Nanobody design against a Skermanella ABC-type transport auxiliary lipoprotein

How can a binder cover a surface where greasy side chains lie among charged ones? Burying nonpolar groups is generally favorable, but a charge stripped of water needs a polar partner. That is the problem posed by this target, an ABC-type transport auxiliary lipoprotein component domain-containing protein from Skermanella, where the site spreads across beta strands and neighboring loops.

Target sequence: MAKFTWGLLLVIPLVAGCAETRPPPNLHVLSSLPRDAASGPGSPAAARGPVVGVEQANIPEYLDRPEIVVRTSANTLELTQGDRWGQRLQGDVTRVVADNLRGLLPSDNVFVLPLRRREMVAMTVGVDITSFERDASGNAVLNAYWTVLDGQTEAVRAGARARYVEPVEGEGADATVAAMTRTLASLSRDIAAGIKRAGSRK

Starting nanobody (VHH) sequence: EVQLVESGGGLVQPGRSLTLSCAASGFTSNILYMGWYRQAPGKQRELVAAIFGRNTRYADSVKGRFTISRDNAKNSIYLQMNSLRPEDTALYYCAAVEFGNDIKQYWGQGTQVTVSS

Predicted starting complex, target first:
């Protein structure tokens, strides 16, 4: 019976907070669509294709933070403690949209604005995110507006209000970010289609 | 019926200021993009300033002199034009983009701004 006190002493070493009080957070980034080596981008024609400028994406203030935001109900958000964005979400969204467009368009010349040679810009892409998080149903939800402007006249050539929903497949923040990545791919496909329609209407 | 109504144009001396207003009515969907364009005689219509969501954009020729603002409660945009020059003389148009099932762009009739001594 005195041997049971040894089990309690083993629990006491677990109170040995000599180790760090917290491990460093895991860092996450959004991903671009995989480049297909067999098609379009990287050809000599794509290298001379029209210049597309991408504006810095607008994100709501509640998303402008290092913590990954999760929606737990209509009016409630929670912040992850052990998982963070590896870079500012605004810049990461902008980069991924630009990278995706390079893979989706017959042009390699997709750049984040501003550019020195503004006169070379054929079209400008704008993205305004209204929500972008995992919801209580286990889906990543992206609500956004997007526009395509003529690069010279700045007349609106295409655009839409859009909502994208992707199931979060698996556990943890990695699965959430993967689903968010897929919503950005869907947004990028819609923008690319808009650019192609605007270009063919010359 | 959708309407964009510009006001506040007029004749002013160089170096003076003017405020343009554009009131929007009849929209049933979200208006994410609103802006000011201008057209001088014999020239193409050009962007002056625009608001897209929370972003603002200005033509290089007006940066630092003109300021666009939006009042969502009044469904209106404004253009504060400071340090006016003769080359700012133009017909100024309000434009808006409605994001419904389809994207639609609307134009006002314009308000004349004349900068002359």
């Amino acid at each position: 019976m005195a041997k049971f006190t040894w089990g309690l002493l083993l629990v006491i070493p677990l109170v040995a907070g000599c180790a760090e009080t917290r491990p460093p957070p895991n860092l996450h980034v959004l991903s671009s669509l995989p480049r297909d080596a067999a098609s379009g981008p990287g050809s000599p024609a794509a290298a001379r294709g029209p210049v597309v400028g991408v504006e810095q994406a607008n994100i709501p203030e509640y998303l402008d933070r290092p913590e990954i935001v999760v929606r737990t109900s209509a009016n409630t958000l929670e912040l992850t403690q052990g998982d963070r964005w590896g870079q500012r979400l605004q810049g990461d969204v902008t980069r991924v949209v630009a990278d995706n467009l390079r893979g989706l368009l017959p042009s390699d010349n997709v750049f984040v604005l501003p550019l020195r040679r503004r006169e070379m810009v054929a079209m400008t892409v704008g993205v305004d995110i209204t929500s972008f998080e995992r919801d209580a149903s286990g889906n990543a939800v992206l609500n956004a507006y997007w526009t395509v402007l003529d690069g010279q006249t700045e007349a609106v050539r295409a655009g839409a209000r859009a909502r994208y929903v992707e199931p979060v497949e698996g556990e943890g923040a990695d699965a959430t970010v993967a689903a968010m990545t897929r919503t950005l791919a869907s947004l990028s496909r819609d923008i690319a289609a808009g650019i192609k329609r605007a270009g063919s209407r010359k | 019926e959708v309407q964009l109504v510009e006001s506040g144009g007029g004749l002013v001396q160089p170096g003076r200021s003017l405020t343009l207003s554009c009131a929007a009515s009849g929209f049933t969907s979200n208006i994410l993009y609103m802006g000011w364009y201008r057209q001088a005689p014999g020239k193409q219509r050009e962007l002056v300033a625009a608001i897209f969501g929370r972003n603002t954009r200005y033509a290089d020729s007006v940066k630092g002199r003109f300021t666009i603002s939006r009042d969502n409660a009044k469904n209106s945009i404004y253009l504060q034009m400071n340090s006016l020059r003769p080359e700012d003389t133009a017909l100024y148009y309000c434009a808006a983009v409605e994001f419904g099932n389809d994207i639609k762009q609307y134009w006002g009739q314009g308000t004349q701004v004349t900068v002359s001594s």

Residues are numbered sequentially along each chain, not by an antibody scheme. Every structure and outcome here is computed, so each verdict comes from a modelled interface and none from an experiment. Each mutant carries one swap and is compared with the reference, the best design so far, which at first is the starting nanobody.

1. Q: My colleague thinks the R54M mutant binds more poorly than the reference. Is that true? A: No, predicted binding is comparable. In the binder's CDR2, Arg54 hydrogen bonds to the backbone of target Ile59, whereas methionine finds no lasting partner. The bond disappears at no clear cost, which suggests it contributes little. The reference keeps Arg54.

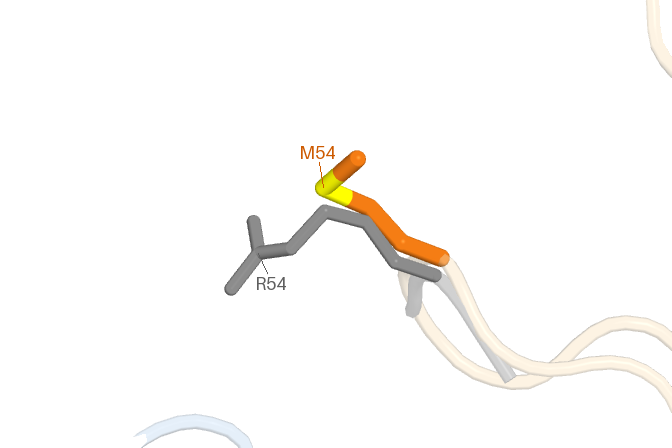
R54M, with the old binder laid onto the new pose, the old side chain gray and the new one orange; target residues, blue in close-ups, are too distant to be drawn here. In every panel, a dashed line is a polar contact in that particular model; some don't hold up in repeat predictions, and the text doesn't count them.

2. Q: Is Q105V expected to enhance or reduce affinity? A: It is expected to do neither. Gln105, in the binder's CDR3, rests against target Val156, and the shorter valine makes no consistent contact with the target. That bit of packing appears dispensable, and the swap is not carried forward.

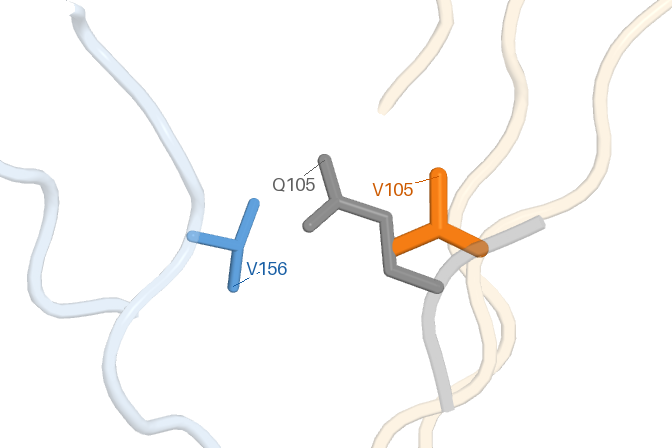
Q105V, shown with target Val156.

3. Q: Is R57Y worth synthesizing if my goal is tighter binding? A: No, it is predicted to bind worse. Binder Arg57, in CDR2, forms salt bridges with target Glu55 and Glu154, although it also lies near the target's positive Arg118. The tyrosine mutant cannot be placed reliably, so its contacts are unknown. A neutral ring is plausibly a poor substitute for a cation between two carboxylates. Arg57 stays.

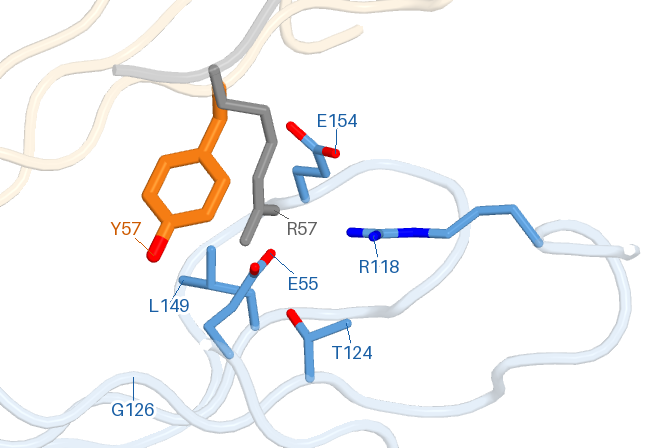
R57Y, with target residues including Glu55, Arg118 and Glu154.

4. Q: Does F52S leave the nanobody binding better or worse than the reference? A: Neither; modelled binding looks about equal. Phe52, in the binder's CDR2, lies across target Gly126, Val127, Asp128 and Thr147, and its backbone hydrogen bonds to target Asn58. Serine keeps that backbone bond and trades the packing for hydrogen bonds to target Asn58 and Asp128. These may compensate for the missing ring, but the reference retains Phe52.

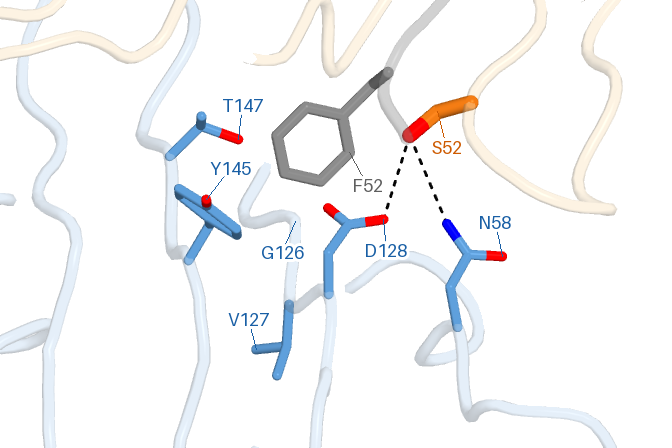
F52S, with target Asn58, Gly126, Val127, Asp128, Tyr145 and Thr147.

5. Q: A colleague suspects that R57K weakens binding. Do you agree? A: No, computed binding is much the same. Lysine preserves both salt bridges, to target Glu55 and Glu154, without arginine's close approach to target Arg118. Binder Asn55 also gains contact with target Asp128. Either cation seems able to serve the acidic pair, and with no clear gain the reference is unchanged.

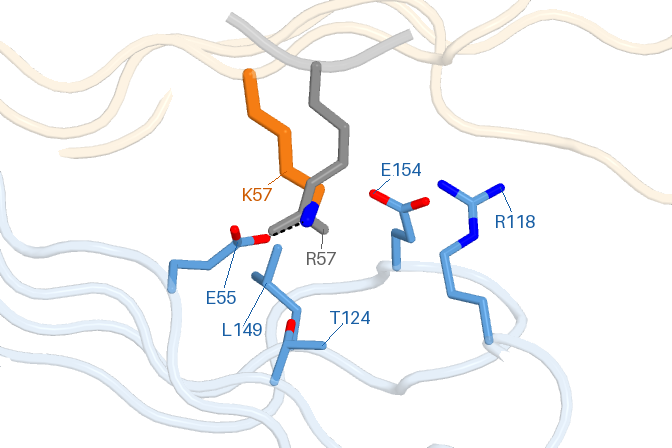
R57K, with target Glu55, Arg118, Thr124, Leu149 and Glu154.

6. Q: Should F52Y be affinity-enhancing or affinity-reducing? A: It is expected to be reducing. Tyrosine adds only a hydroxyl to the binder ring that covers target Gly126 through Asp128, yet no dependable pose emerges. The hydroxyl may lack room or a partner there, though there are no contacts to confirm this. Phe52 stays.

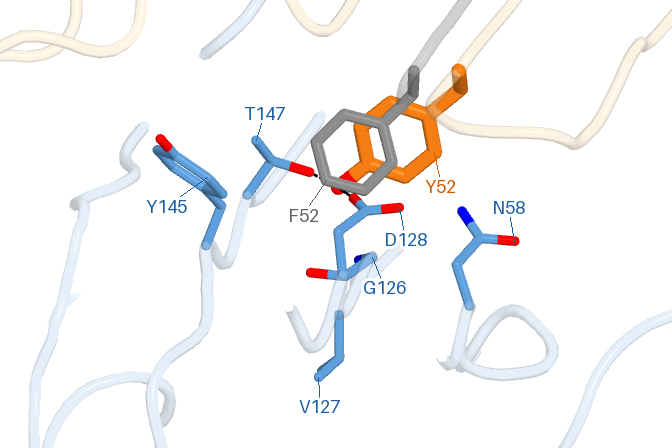
F52Y, with target residues including Gly126, Val127 and Asp128.

7. Q: For tighter binding, is L32N worth making? A: Yes, it is predicted to bind better. Leu32, in the binder's CDR1, presses against target Asp128 and Tyr145. Asparagine is similar in size and still meets Tyr145, but its amide also hydrogen bonds to Asp128. Giving that carboxylate a donor in place of a hydrocarbon neighbor likely explains the gain. This mutant becomes the reference.

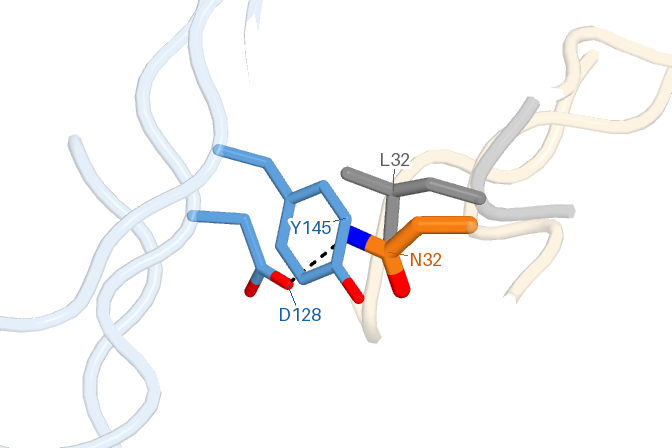
L32N, with target Asp128 and Tyr145.

8. Q: Is binding better or worse after N32A? A: Worse, by prediction. Binder Asn32 bonds to target Asp128 and leans on Tyr145, while alanine only grazes Asp128. Binder Tyr33 also loses contact with target Val156. A methyl group cannot donate a hydrogen bond and seems too small to maintain the packing, so Asn32 stays.

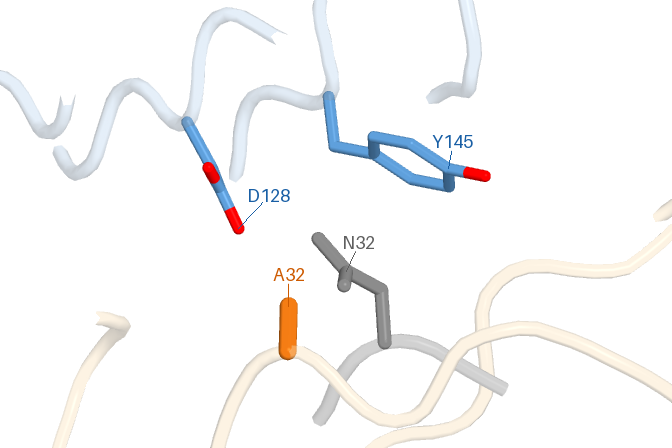
N32A, with target Asp128 and Tyr145.

9. Q: Is it true, as my colleague thinks, that R57N binds more poorly than the reference? A: Yes, the prediction agrees. In this reference, binder Arg57 lies against target Glu55 and Leu149 and forms salt bridges with Glu55 and Glu154. Asparagine manages just a hydrogen bond to Glu154, and binder Lys63 ends up near the like charge of target Arg118. A short, neutral amide apparently cannot satisfy both acids. The swap is dropped.

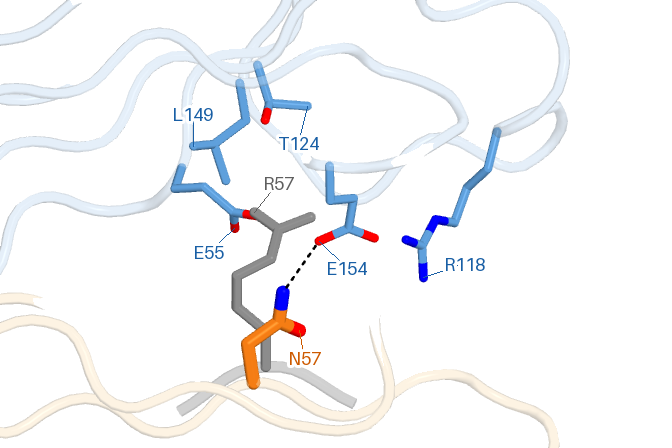
R57N, with target residues including Glu55, Leu149 and Glu154.

10. Q: Is N32V expected to raise or lower affinity? A: It is expected to lower it. Valine keeps the contact with target Tyr145 but gives up the hydrogen bond to target Asp128, which bonds instead to the backbone of binder Arg54. Binder Phe52, Phe99 and Gln105 lose their packing on target Val127, Tyr145 and Val156, respectively. Nonpolar contact alone seems a poor replacement for the amide, and Asn32 stays.

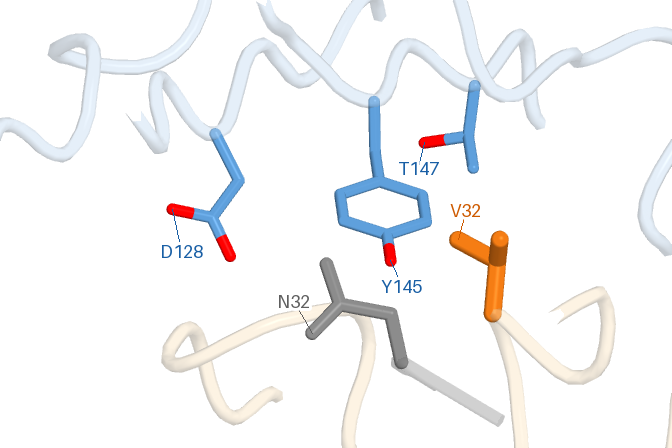
N32V, with target Asp128, Tyr145 and Thr147.

11. Q: Would synthesizing N32P be worthwhile if I want a tighter binder? A: No, its modelled binding is weaker. Proline holds on to neither target Asp128 nor Tyr145, and binder Phe52 comes away from target Gly126, Val127 and Asp128. New contacts, from binder Asn55 to target Asp128 and binder Ile103 to target Arg157, do not make up the difference. Proline has no donor and may also distort CDR1. The reference stands.

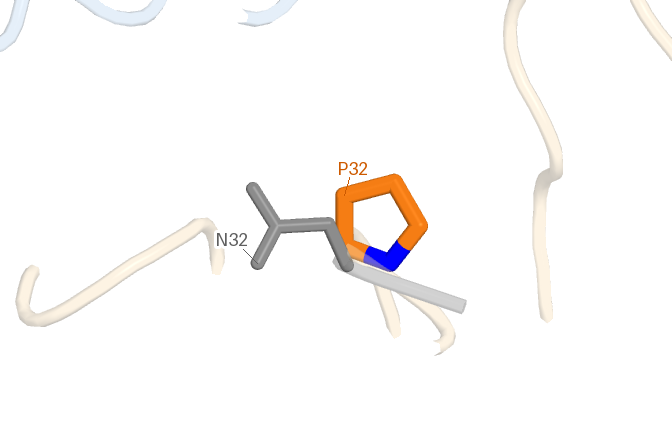
N32P, with the old binder laid onto the new pose and no target residue near enough to draw.

12. Q: With binder Asn32 in place, does R57K leave binding better or worse? A: Better, as computed. Lysine keeps the salt bridges to target Glu55 and Glu154, while shedding arginine's contact with target Leu149 and its proximity to Arg118. Binder Gln105 gains a hydrogen bond to the backbone of target Val156, and binder Tyr33 loses contact with that valine. Reduced repulsion may help, but the same relief brings no clear gain in mutant 5, so the benefit seems to depend on the surrounding design. Lys57 joins Asn32 in the new reference.

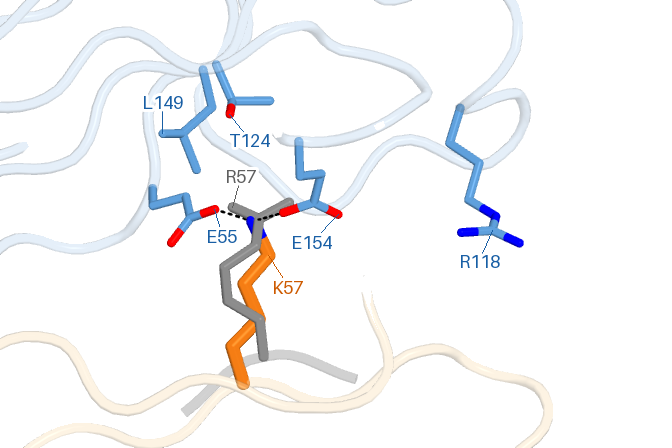
R57K, with target residues including Glu55, Arg118 and Glu154.

13. Q: My colleague expects F52K to bind more poorly than the reference. What is your opinion? A: The prediction supports your colleague, by a large margin. Binder Phe52 covers target Gly126, Val127, Asp128, Tyr145 and Thr147 and bonds through its backbone to target Asn58. Lysine merely brushes target Glu55 and Asp128. The hydrogen bonds from binder Asn30 to target Tyr145 and binder Asn32 to target Asp128 vanish too. Nearby acids are apparently not enough to make this a place for a cation. Phe52 stays.

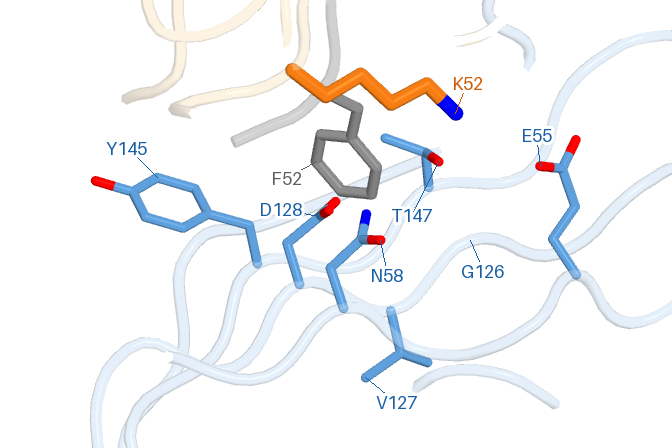
F52K, with target residues including Glu55, Asn58, Asp128 and Tyr145.

14. Q: Is Y33H likely to enhance or reduce affinity? A: It is expected to reduce it sharply. Tyr33, in the binder's CDR1, only skims target Leu149 and Glu154, and histidine touches target Asp128 and Tyr145 just as lightly, so these contacts do not explain the loss. Elsewhere, binder Tyr37 loses its bond to the backbone of target Glu154, and binder Phe52 leaves target Gly126 and Val127. Binder Arg54 gains a salt bridge with target Glu61, while binder Lys57 nears target Arg118. Tyr33 may help seat the whole nanobody, and it is retained.

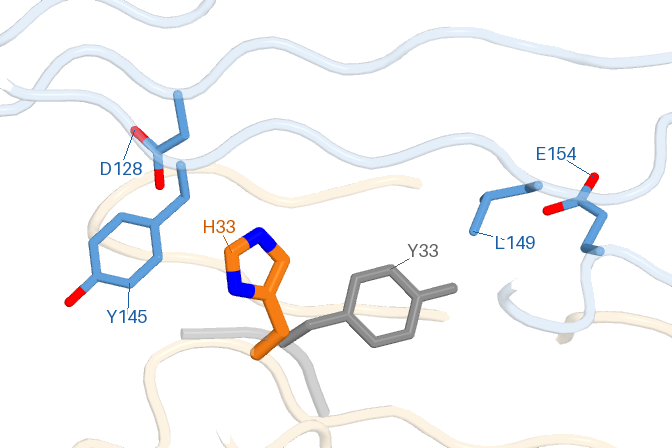
Y33H, with target Asp128, Tyr145, Leu149 and Glu154.

15. Q: If tighter binding is my aim, should I make F99W? A: No, it is predicted to bind far worse. Phe99, in the binder's CDR3, sits against the target's strand residues Tyr145, Thr147, Ala160 and Arg161. With tryptophan, the modelled complex is too uncertain to read. The larger ring may not fit this patch, though that remains conjecture. Phe99 stays.

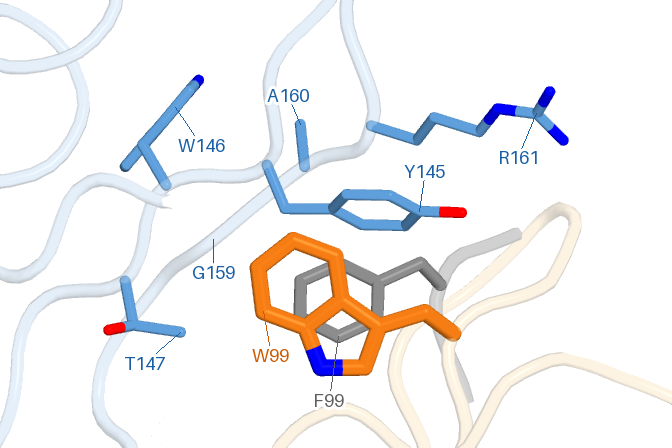
F99W, with target residues including Tyr145, Thr147, Ala160 and Arg161.

16. Q: Does the I103V mutant bind better or worse than the reference? A: Better, according to the prediction. At this CDR3 position in the binder, isoleucine and valine both contact target Val156, Ala158 and Gly159. With valine, binder Phe99 also reaches target Gly159. Trimming one carbon may let the loop settle closer to a strand whose alanine and glycine protrude very little. Val103 enters the reference alongside Asn32 and Lys57.

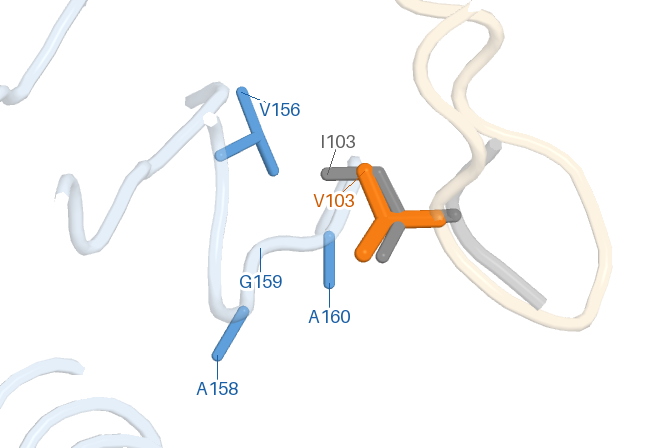
I103V, with target Val156, Ala158, Gly159 and Ala160.

17. Q: Does F52I weaken binding, as my colleague believes? A: Yes, computed binding is poorer. Isoleucine touches target Asp128 and Tyr145 but loses the rest of the ring's footprint and the backbone bond to target Asn58. Binder Asn32, Asn55 and Lys57 lose their polar links to target Asp128, Asn58 and Glu154, respectively, although binder Tyr33 gains packing on target Val156 and binder Asn55 on target Asp128. Hydrophobicity alone seems insufficient, perhaps because a branched chain cannot lie as a flat ring does. Phe52 stays.

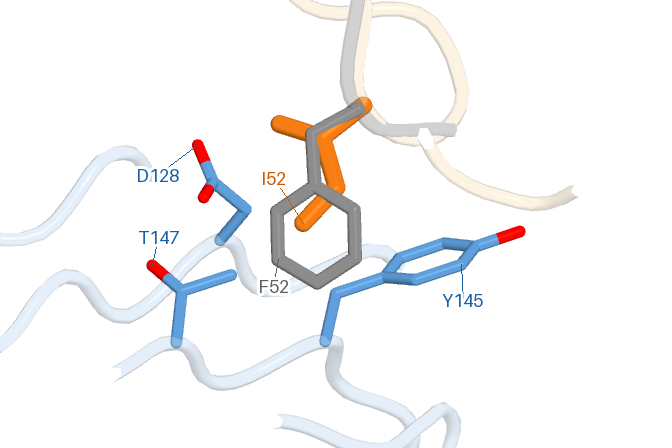
F52I, with the old binder laid onto the new pose and target Asp128, Tyr145 and Thr147 drawn.

18. Q: Is G53A expected to be affinity-enhancing or affinity-reducing? A: It is expected to be strongly reducing. Gly53, in the binder's CDR2, makes only glancing contact with target Asp128. Alanine meets target Tyr145, and binder Tyr33 gains contact with target Val156. However, binder Asn32 loses its bond to target Asp128, and binder Phe52 loses both its backbone bond to target Asn58 and its contact with target Gly126. The loop may need glycine's small size or backbone freedom. The swap is dropped.

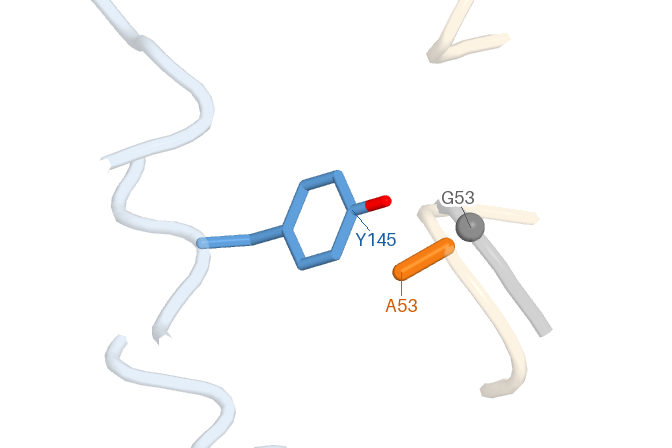
G53A, with the old binder laid onto the new pose and target Tyr145 drawn.

The best design overall combines L32N, R57K and I103V. It is predicted to bind far better than the starting nanobody, and its interface is modelled with confidence.

Final sequence: EVQLVESGGGLVQPGRSLTLSCAASGFTSNINYMGWYRQAPGKQRELVAAIFGRNTKYADSVKGRFTISRDNAKNSIYLQMNSLRPEDTALYYCAAVEFGNDVKQYWGQGTQVTVSS

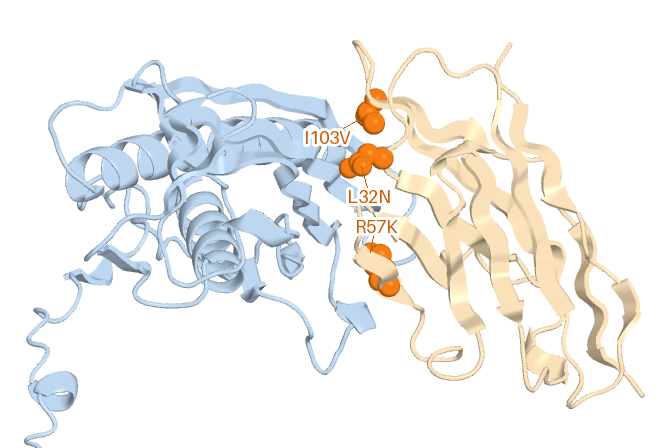
The final complex, with the target pale blue, the binder pale orange and the side chains changed by L32N, R57K and I103V as orange spheres.

Against this target, the predictions favor giving the acids polar partners. At binder position 32, asparagine bonds to target Asp128 and outperforms leucine, alanine, valine and proline. At position 57, a cation bridges target Glu55 and Glu154, with lysine preferred once Asn32 is present; tyrosine and asparagine fare worse.

Over the strands, the predictions favor closely fitting binder side chains: Phe99 on target Tyr145 and Thr147, compact Val103 on target Val156, Ala158 and Gly159, and Phe52 across target Gly126 to Asp128. Serine is tolerated at 52 in the starting design, while tyrosine, isoleucine and especially lysine are disfavored. Binder Arg54 and Gln105 each accept the one swap tried in the starting design. The predictions argue strongly against tryptophan at 99, histidine at 33 and alanine at 53, so they favor keeping binder Tyr33 and Gly53 even though these make little direct contact with the target.